Designing a minibinder for an HPt domain-containing protein

The target is an HPt domain-containing protein from Oceanospirillaceae.

Target sequence: MSKLHNPSVVDNLKQLIGEEKFSIILSSSRASLEGILSELKTAYTSADHETMRRAAHSIKSSVGNYGADPVSQKAEELEHKYKAQDIANAATEIEELSQLVQALLVELEEYL

Starting minibinder: SSEEEEKLRKKLRDFRKALEALFELARFFRRERRRRRASDEGPSREQREAERRLLKFILNQAENLKFQRDSIARALRRIEEEEEEE

Structure prediction before any mutation:
């Protein structure tokens, strides 16, 4: 089974800061990512393209810290689309991104 | 509504708690960095790079959480203002 995160990146991070501090970082990531996804959905309903672009960028940056290339690449694609105001498929795209983020968080919680 | 307001207040508490945890981690990281640099060996290049990545991680997370906190606080303020105008 392929992983959404990069095990080498996450193992190195956990080794550097220890399990307790890793738990703190992961908890902050969950709170942040869930909040950004909520803001992304709200921005879509009001056609706020700049907020959609910024939210996608923030997701890319946050998941990139775990070497999560599949998730960060998807977030980057959406960042570029929303910068160009291409939101025709955004409802589906945001749901797909949300599912990837949740799956990533589940993977990361196994390191606790 | 009262239910909607309560959900927003819970989210605000959660974001505030997460921010406090990040600040505590930043203080821990700063103390550990000082300790390593005071040691006879000092940090290696790899250690300095890892410290830089971790600091950038913490700052990025803090900025995201601050933005979400402020957004929720604005939503709560609007609800409170609407209730006062009744």
């Amino acid at each position: 089974m392929s992983k959404l995160h990069n095990p080498s990146v996450v193992d190195n991070l956990k080794q550097l800061i220890g399990e307790e501090k890793f738990s703190i970082i992961l908890s902050s990531s969950r709170a942040s990512l869930e909040g950004i996804l909520s803001e992304l959905k709200t921005a879509y309903t009001s056609a706020d393209h700049e907020t959609m672009r910024r939210a996608a960028h923030s997701i890319k940056s946050s998941v990139g810290n775990y070497g999560a290339d599949p998730v960060s690449q998807k977030a980057e694609e959406l960042e570029h689309k929303y910068k160009a105001q291409d939101i025709a498929n955004a409802a589906t795209e945001i749901e797909e991104l949300s599912q990837l983020v949740q799956a990533l968080l589940v993977e990361l919680e196994e390191y606790l | 509504s009262s239910e909607e307001e309560e959900k927003l207040r819970k989210k605000l508490r959660d974001f505030r708690k997460a921010l406090e945890a990040l600040f505590e981690l930043a203080r821990f990281f700063r103390r550990e960095r000082r300790r390593r640099r005071a040691s006879d060996e000092g940090p290696s290049r790899e250690q300095r790079e890892a410290e830089r990545r971790l600091l950038k991680f913490i700052l990025n997370q803090a900025e995201n959480l601050k933005f979400q906190r402020d957004s929720i606080a604005r939503a709560l303020r609007r609800i409170e203002e609407e209730e006062e105008e009744e």

All structures and outcomes here are computed predictions, and none has been checked by experiment.

What does N to E at position 60, in the binder's second helix, do? The variant ranks about the same as the starting design. Asparagine forms a hydrogen bond with the target's S61, and glutamate does likewise despite its extra length and negative charge. The starting design stays as the parent.

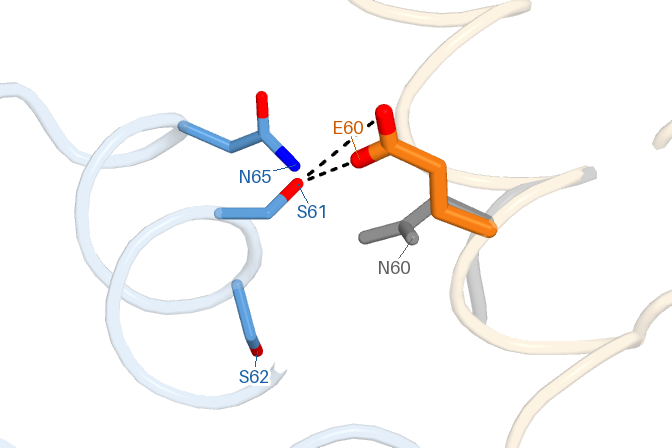
N to E at position 60 beside target S61, S62 and N65, with the old side chain in gray, the new one in orange and target residues in blue. Only one of the repeated predictions is pictured each time, with dashes for its possible hydrogen bonds; the text counts only contacts that most of the models share.

What about two replacements together, F to W at position 28 and R to P at position 45? The modelled interface improves greatly, and this variant becomes the parent. In the first helix, F28 rests against the target's K21, while the larger W28 also reaches I17. Position 45, in the second helix, has no lasting contact with the target either way. Elsewhere, binder N60 settles against S61, while F15 leaves A31 and Q61 loses its hydrogen bonds to S29 and S62. The indole may cover more hydrophobic surface and proline may alter the backbone, but their contributions cannot be separated.

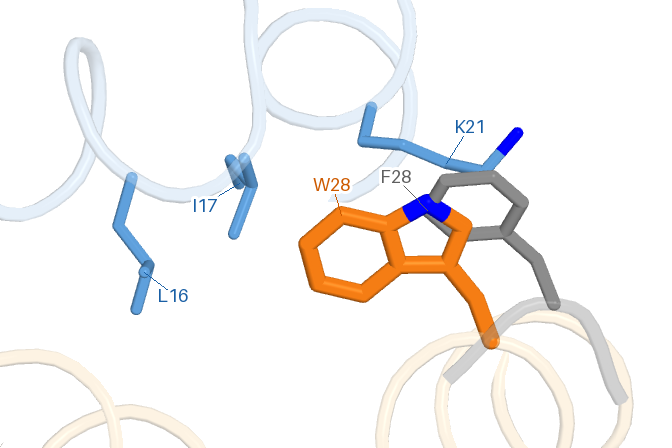
F to W at position 28, with target L16, I17 and K21.

How does Q to F at position 68 fare? It is expected to enhance affinity and is carried forward. The parent's glutamine has no consistent partner, whereas the ring lies across target S32, G35 and I36. Glycine's lack of a side chain leaves a shallow spot on a helix, which probably suits a flat, nonpolar group. Binder K17 and L54 also pick up contacts with A31 and I17, respectively, though N64 loses a hydrogen bond to S58.

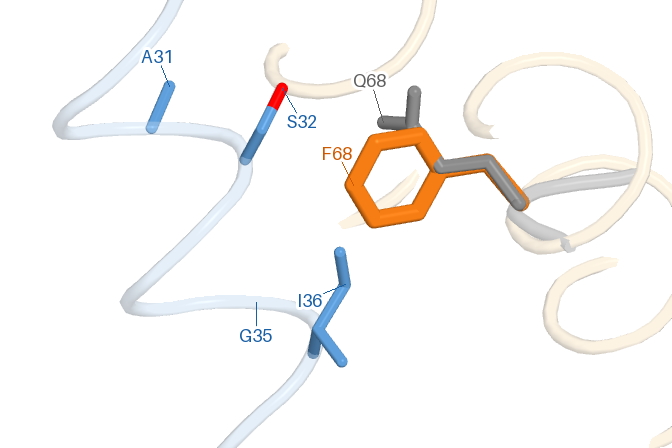
Q to F at position 68, with target S32, G35 and I36.

And F to Y at the same position, 68? This variant ranks worse, so phenylalanine stays. Tyrosine still touches the target's S32 and hydrogen-bonds to its backbone, but gives up G35 and I36. Binder K17 also loses its bond to S27. Accommodating the hydroxyl seems to cost the ring more in packing than the new bond repays.

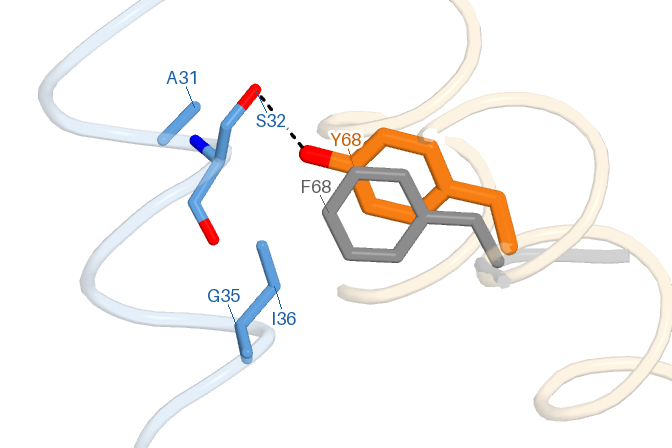
F to Y at position 68, with target S32, G35 and I36.

What follows from Q to L at position 61? The predicted effect is positive, and leucine joins the parent. Glutamine hydrogen-bonds to the target's S28, which leucine only grazes. The gains appear nearby: binder F57 meets Y66, and N60 trades a bond to the backbone of S61 for packing and a hydrogen bond with S62. Leucine may help by letting its neighbors sit better.

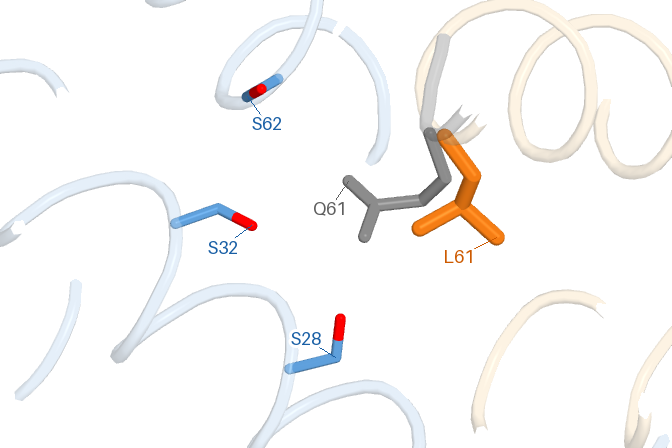
Q to L at position 61, with target S28, S32 and S62.

What happens with N to A at position 60? The ranking hardly moves, and the parent is kept. N60 lies against target S61 and S62 and hydrogen-bonds to S62 and N65, while alanine retains only the contact with S61. A new bond from the backbone of binder K56 to N65 may compensate. Hydrogen bonds often add little overall, because their partners must first give up water.

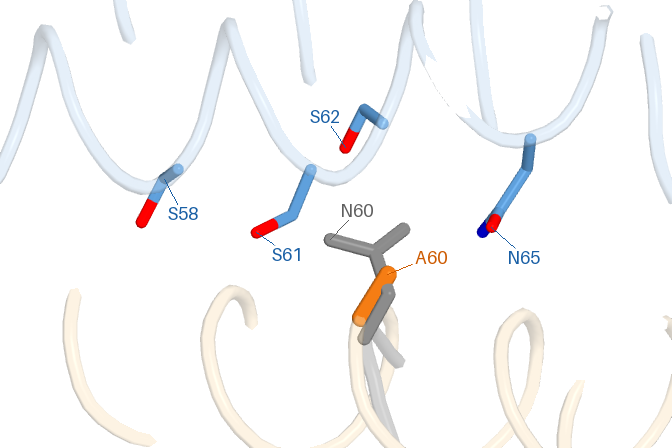
N to A at position 60, with target S61, S62 and N65.

How does the first helix take E to V at position 24? The modelled interface improves, making this the new parent. Glutamate forms a salt bridge with the target's K21 and touches I24. Valine forfeits the bridge but nestles against K21, I24 and I25, suggesting that nonpolar coverage is worth more here than an ion pair. The gain comes even though binder W28 slips off K21, S71 packs less against E39, and K66 moves near the similarly charged R54.

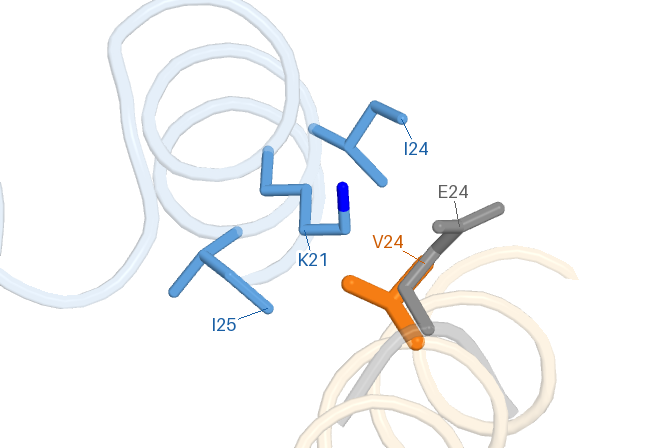
E to V at position 24, with target K21, I24 and I25.

Does K to R at position 56 make a difference? The predicted effect is neutral, and lysine stays. Both side chains are long and positive, and both merely brush the target's N65, so the interface has little to distinguish them by.

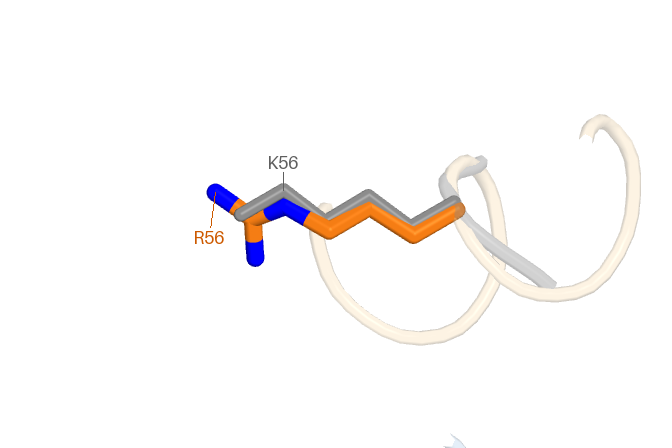
K to R at position 56, with no target residue near enough to be drawn.

What does N to E at position 60 do in the current parent? This time the variant ranks far worse and is dropped. Glutamate keeps the packing on target S61 and a hydrogen bond to N65, but loses hold of S62. That loss alone is an unlikely explanation, since alanine also gives up S62 without harm. Perhaps the interface has shifted enough that a longer, charged side chain is now hard to accommodate. A replacement tolerated in one design can be costly in a close relative.

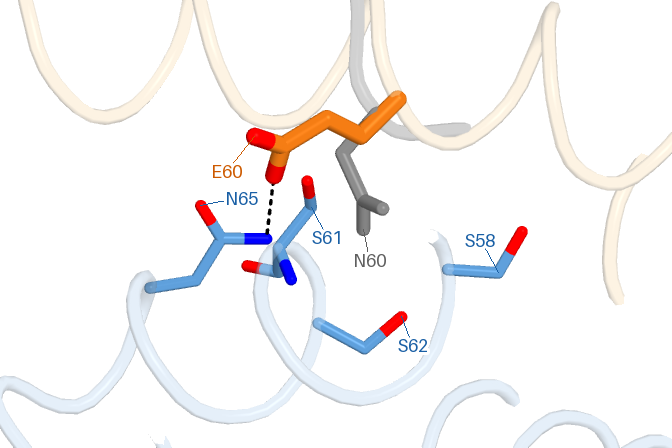
N to E at position 60, with target S58, S61, S62 and N65.

What is the effect of L to V at position 25? It is expected to reduce affinity, so leucine remains. Both residues contact the target's I25, and binder K66 even moves away from R54, so the contacts do not explain the decline. Valine is shorter and less favorable in a helix, and either property could matter.

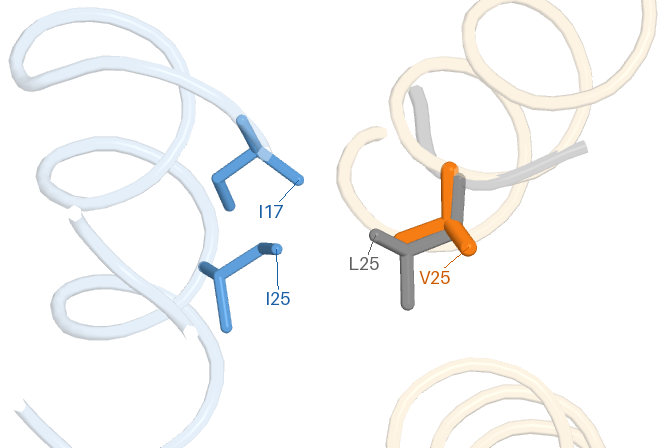
L to V at position 25, with target I17 and I25.

How about F to N at position 67, in the second helix? The modelled interface deteriorates sharply, and the parent stands. F67 sits among target I36, E39, T51, R54 and A55, whereas asparagine only skims S58. Binder F57 gains L13, but in the first helix K11 loses its salt bridge to E39 and K17 lets go of S28 and A31. The ring appears to be an anchor that helps position both helices.

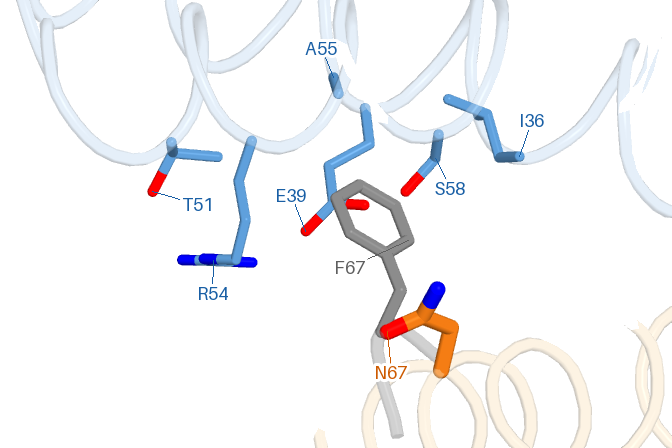
F to N at position 67, with target I36, E39, T51, R54, A55 and S58.

What comes of F to I at position 57? The variant ranks level with the parent, which is retained. Phenylalanine contacts target I25, N65 and Y66; isoleucine keeps N65 and finds L13 in place of the others. Binder W28 and A50 also gain contacts with K21 and N12, respectively. A branched hydrophobic side chain seems able to stand in for the ring here.

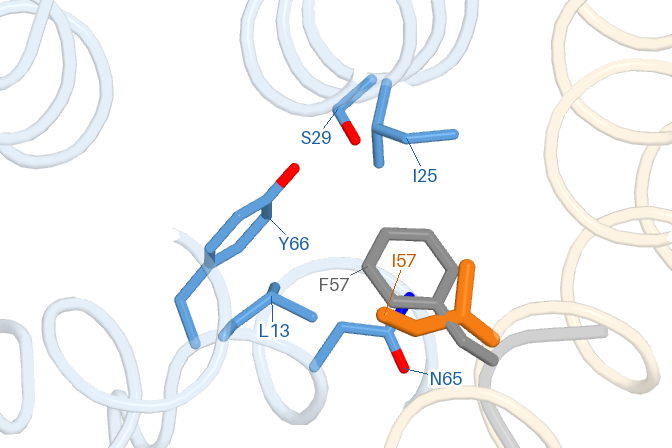
F to I at position 57, with target L13, I25, N65 and Y66.

Where does S to F at position 71 lead? The predicted effect is strongly negative, and serine is kept. Its hydroxyl hydrogen-bonds to the target's E39, while phenylalanine can only lean against that residue. Binder F68 also loses G35. The bulky ring probably deprives the carboxylate of a partner and disturbs the packing a helical turn away.

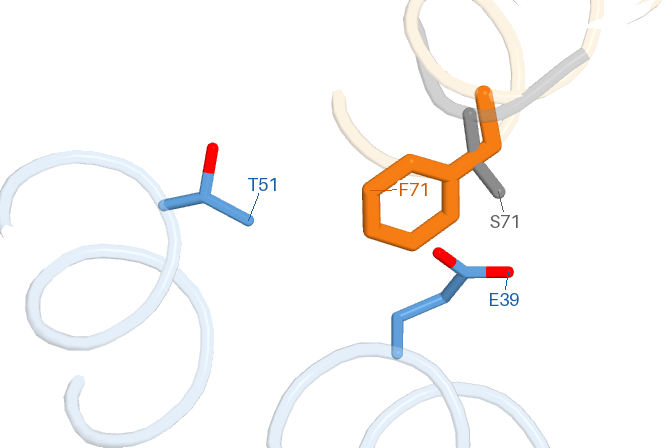
S to F at position 71, with target E39 and T51.

What about pairing A to H at position 18 with F to L at position 29? The variant ranks worse, and neither replacement is kept. A18 lightly touches target S28 and S32, whereas histidine hydrogen-bonds to S28 and packs against A31 and S32. Position 29 has no stable target contact before or after. Binder N64 and S71 gain contacts, but K17 loses S28 and A31, and N60 swaps its bond to S62 for one to the backbone of S61. Histidine may displace K17, or leucine may change the binder's own packing; the blame cannot be assigned to either.

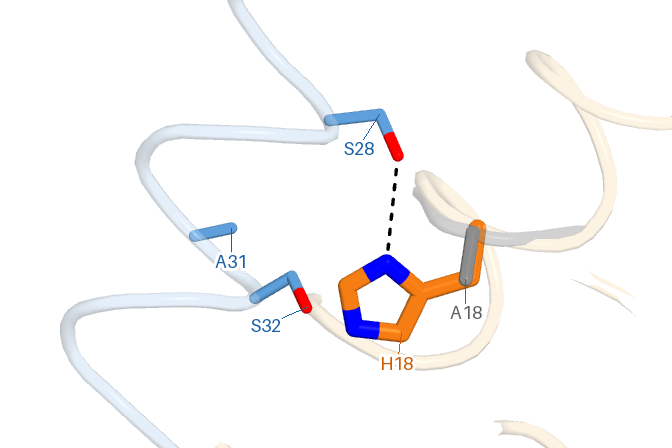
A to H at position 18, with target S28, A31 and S32.

How does D to L at position 70 turn out? The modelled interface deteriorates, so aspartate stays. D70 forms a salt bridge with the target's R54, and leucine finds no regular partner at all. Binder L54 and F67 lose L16 and T51, respectively, although W28 and S71 gain some packing. Unlike the pair at position 24, this ion pair is removed with no direct contact to replace it, which likely explains the cost.

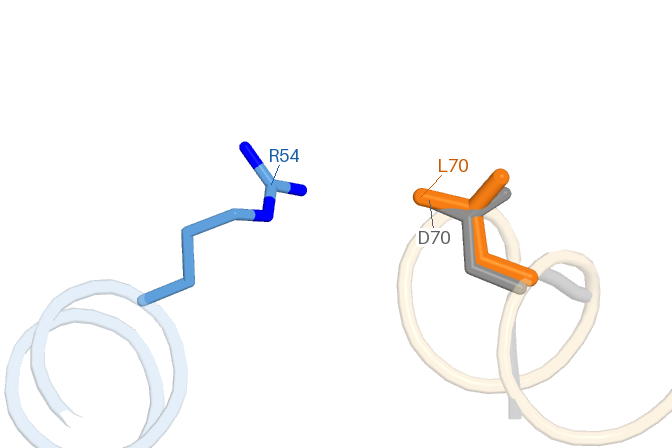
D to L at position 70, with target R54.

What does S in place of F at position 67 bring? It is expected to reduce affinity substantially and is not adopted. Serine hydrogen-bonds to the target's E39 but cannot fill the space around I36, T51, R54 and A55. As with asparagine, binder K11 and K17 lose contacts, and new hydrogen bonds from N60 and N64 do not make up the difference. Both small polar replacements point to a need for nonpolar bulk.

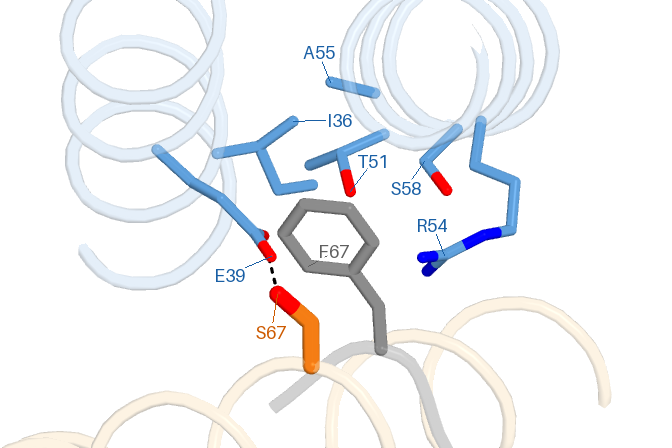
F to S at position 67, with target I36, E39, T51, R54, A55 and S58.

And F to R at position 57? This variant ranks far below the parent, which is unchanged. Arginine stays against target N65 and adds a hydrogen bond to S29, but abandons I25 and Y66. Isoleucine loses those contacts too, yet it finds L13 and carries no charge. The likely problem is a positive group in a largely hydrophobic patch with no acidic partner.

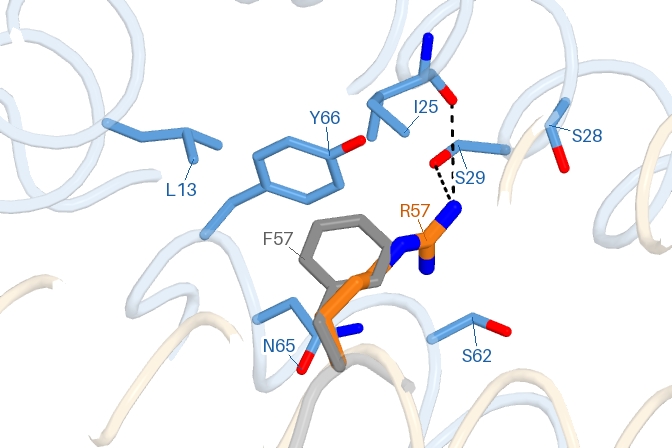
F to R at position 57, with target I25, S29, N65 and Y66.

What results from L to V at position 54? Predicted affinity is essentially unchanged, and leucine is retained. L54 reaches target L13, L16 and I17, while the shorter valine holds none of them steadily. Binder F57 now touches L13 and may partly cover the loss. A residue that looks well connected is not necessarily indispensable.

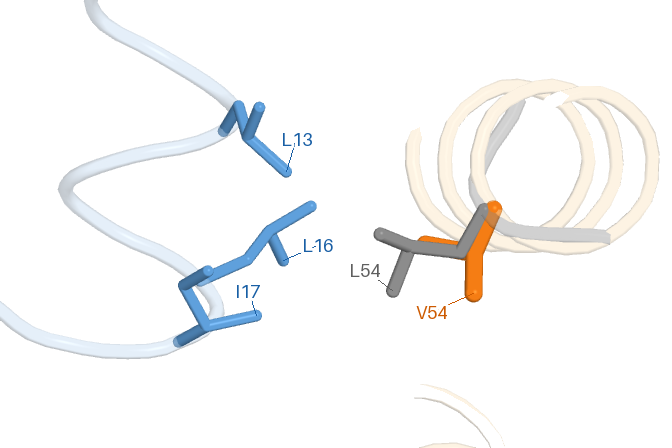
L to V at position 54, with target L13, L16 and I17.

Does K to R at position 66 change anything? The predicted effect is negligible, and the parent is kept. Lysine lies near the target's positively charged R54, and so does arginine, presumably leaving any repulsion in place.

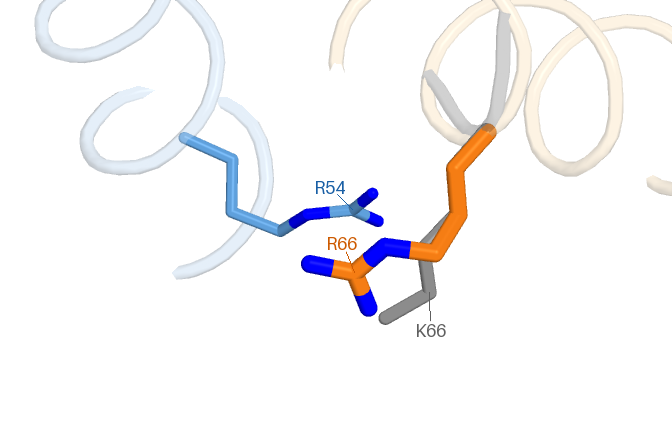
K to R at position 66, with target R54.

The best design overall carries E to V at position 24, F to W at 28, R to P at 45, Q to L at 61 and Q to F at 68. It ranks far better than the start, and its interface is predicted with confidence.

Final sequence: SSEEEEKLRKKLRDFRKALEALFVLARWFRRERRRRRASDEGPSPEQREAERRLLKFILNLAENLKFFRDSIARALRRIEEEEEEE

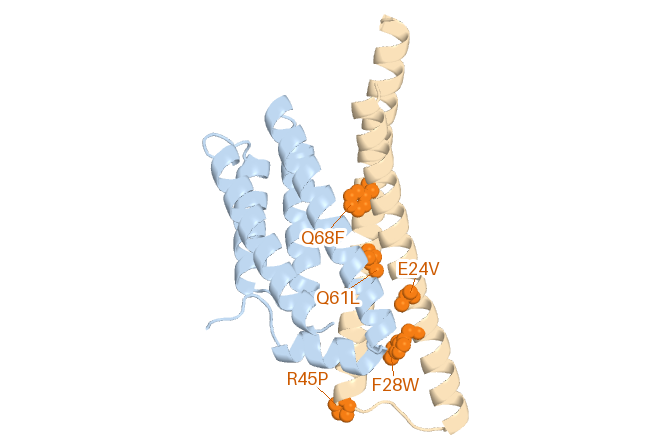
The whole final complex, with the target in pale blue, the binder in pale orange and side chains that differ from the start as orange spheres.

For this target, the predictions favor nonpolar packing supported by well-placed polar partners. Binder F67 fills the site around target I36, T51, R54 and A55, and F68 covers S32, G35 and I36. Position 57 wants a hydrophobic side chain, either phenylalanine or isoleucine. In the first helix, V24 and L25 cover target I25, while W28 lies against L16 and I17, though its benefit is only seen together with P45. Leucine is preferred to glutamine at 61. Among polar residues, the models favor keeping D70 opposite target R54 and a small hydrogen-bonding residue at 71 opposite E39.

Conservative replacements are tolerated at binder positions 54, 56 and 66, as is alanine at 60. The predictions argue against small polar residues at 67, tyrosine at 68, arginine at 57, valine at 25, a bulky ring at 71 and, in the improved interface, glutamate at 60. Above all, they discourage trading good nonpolar packing for an extra hydrogen bond.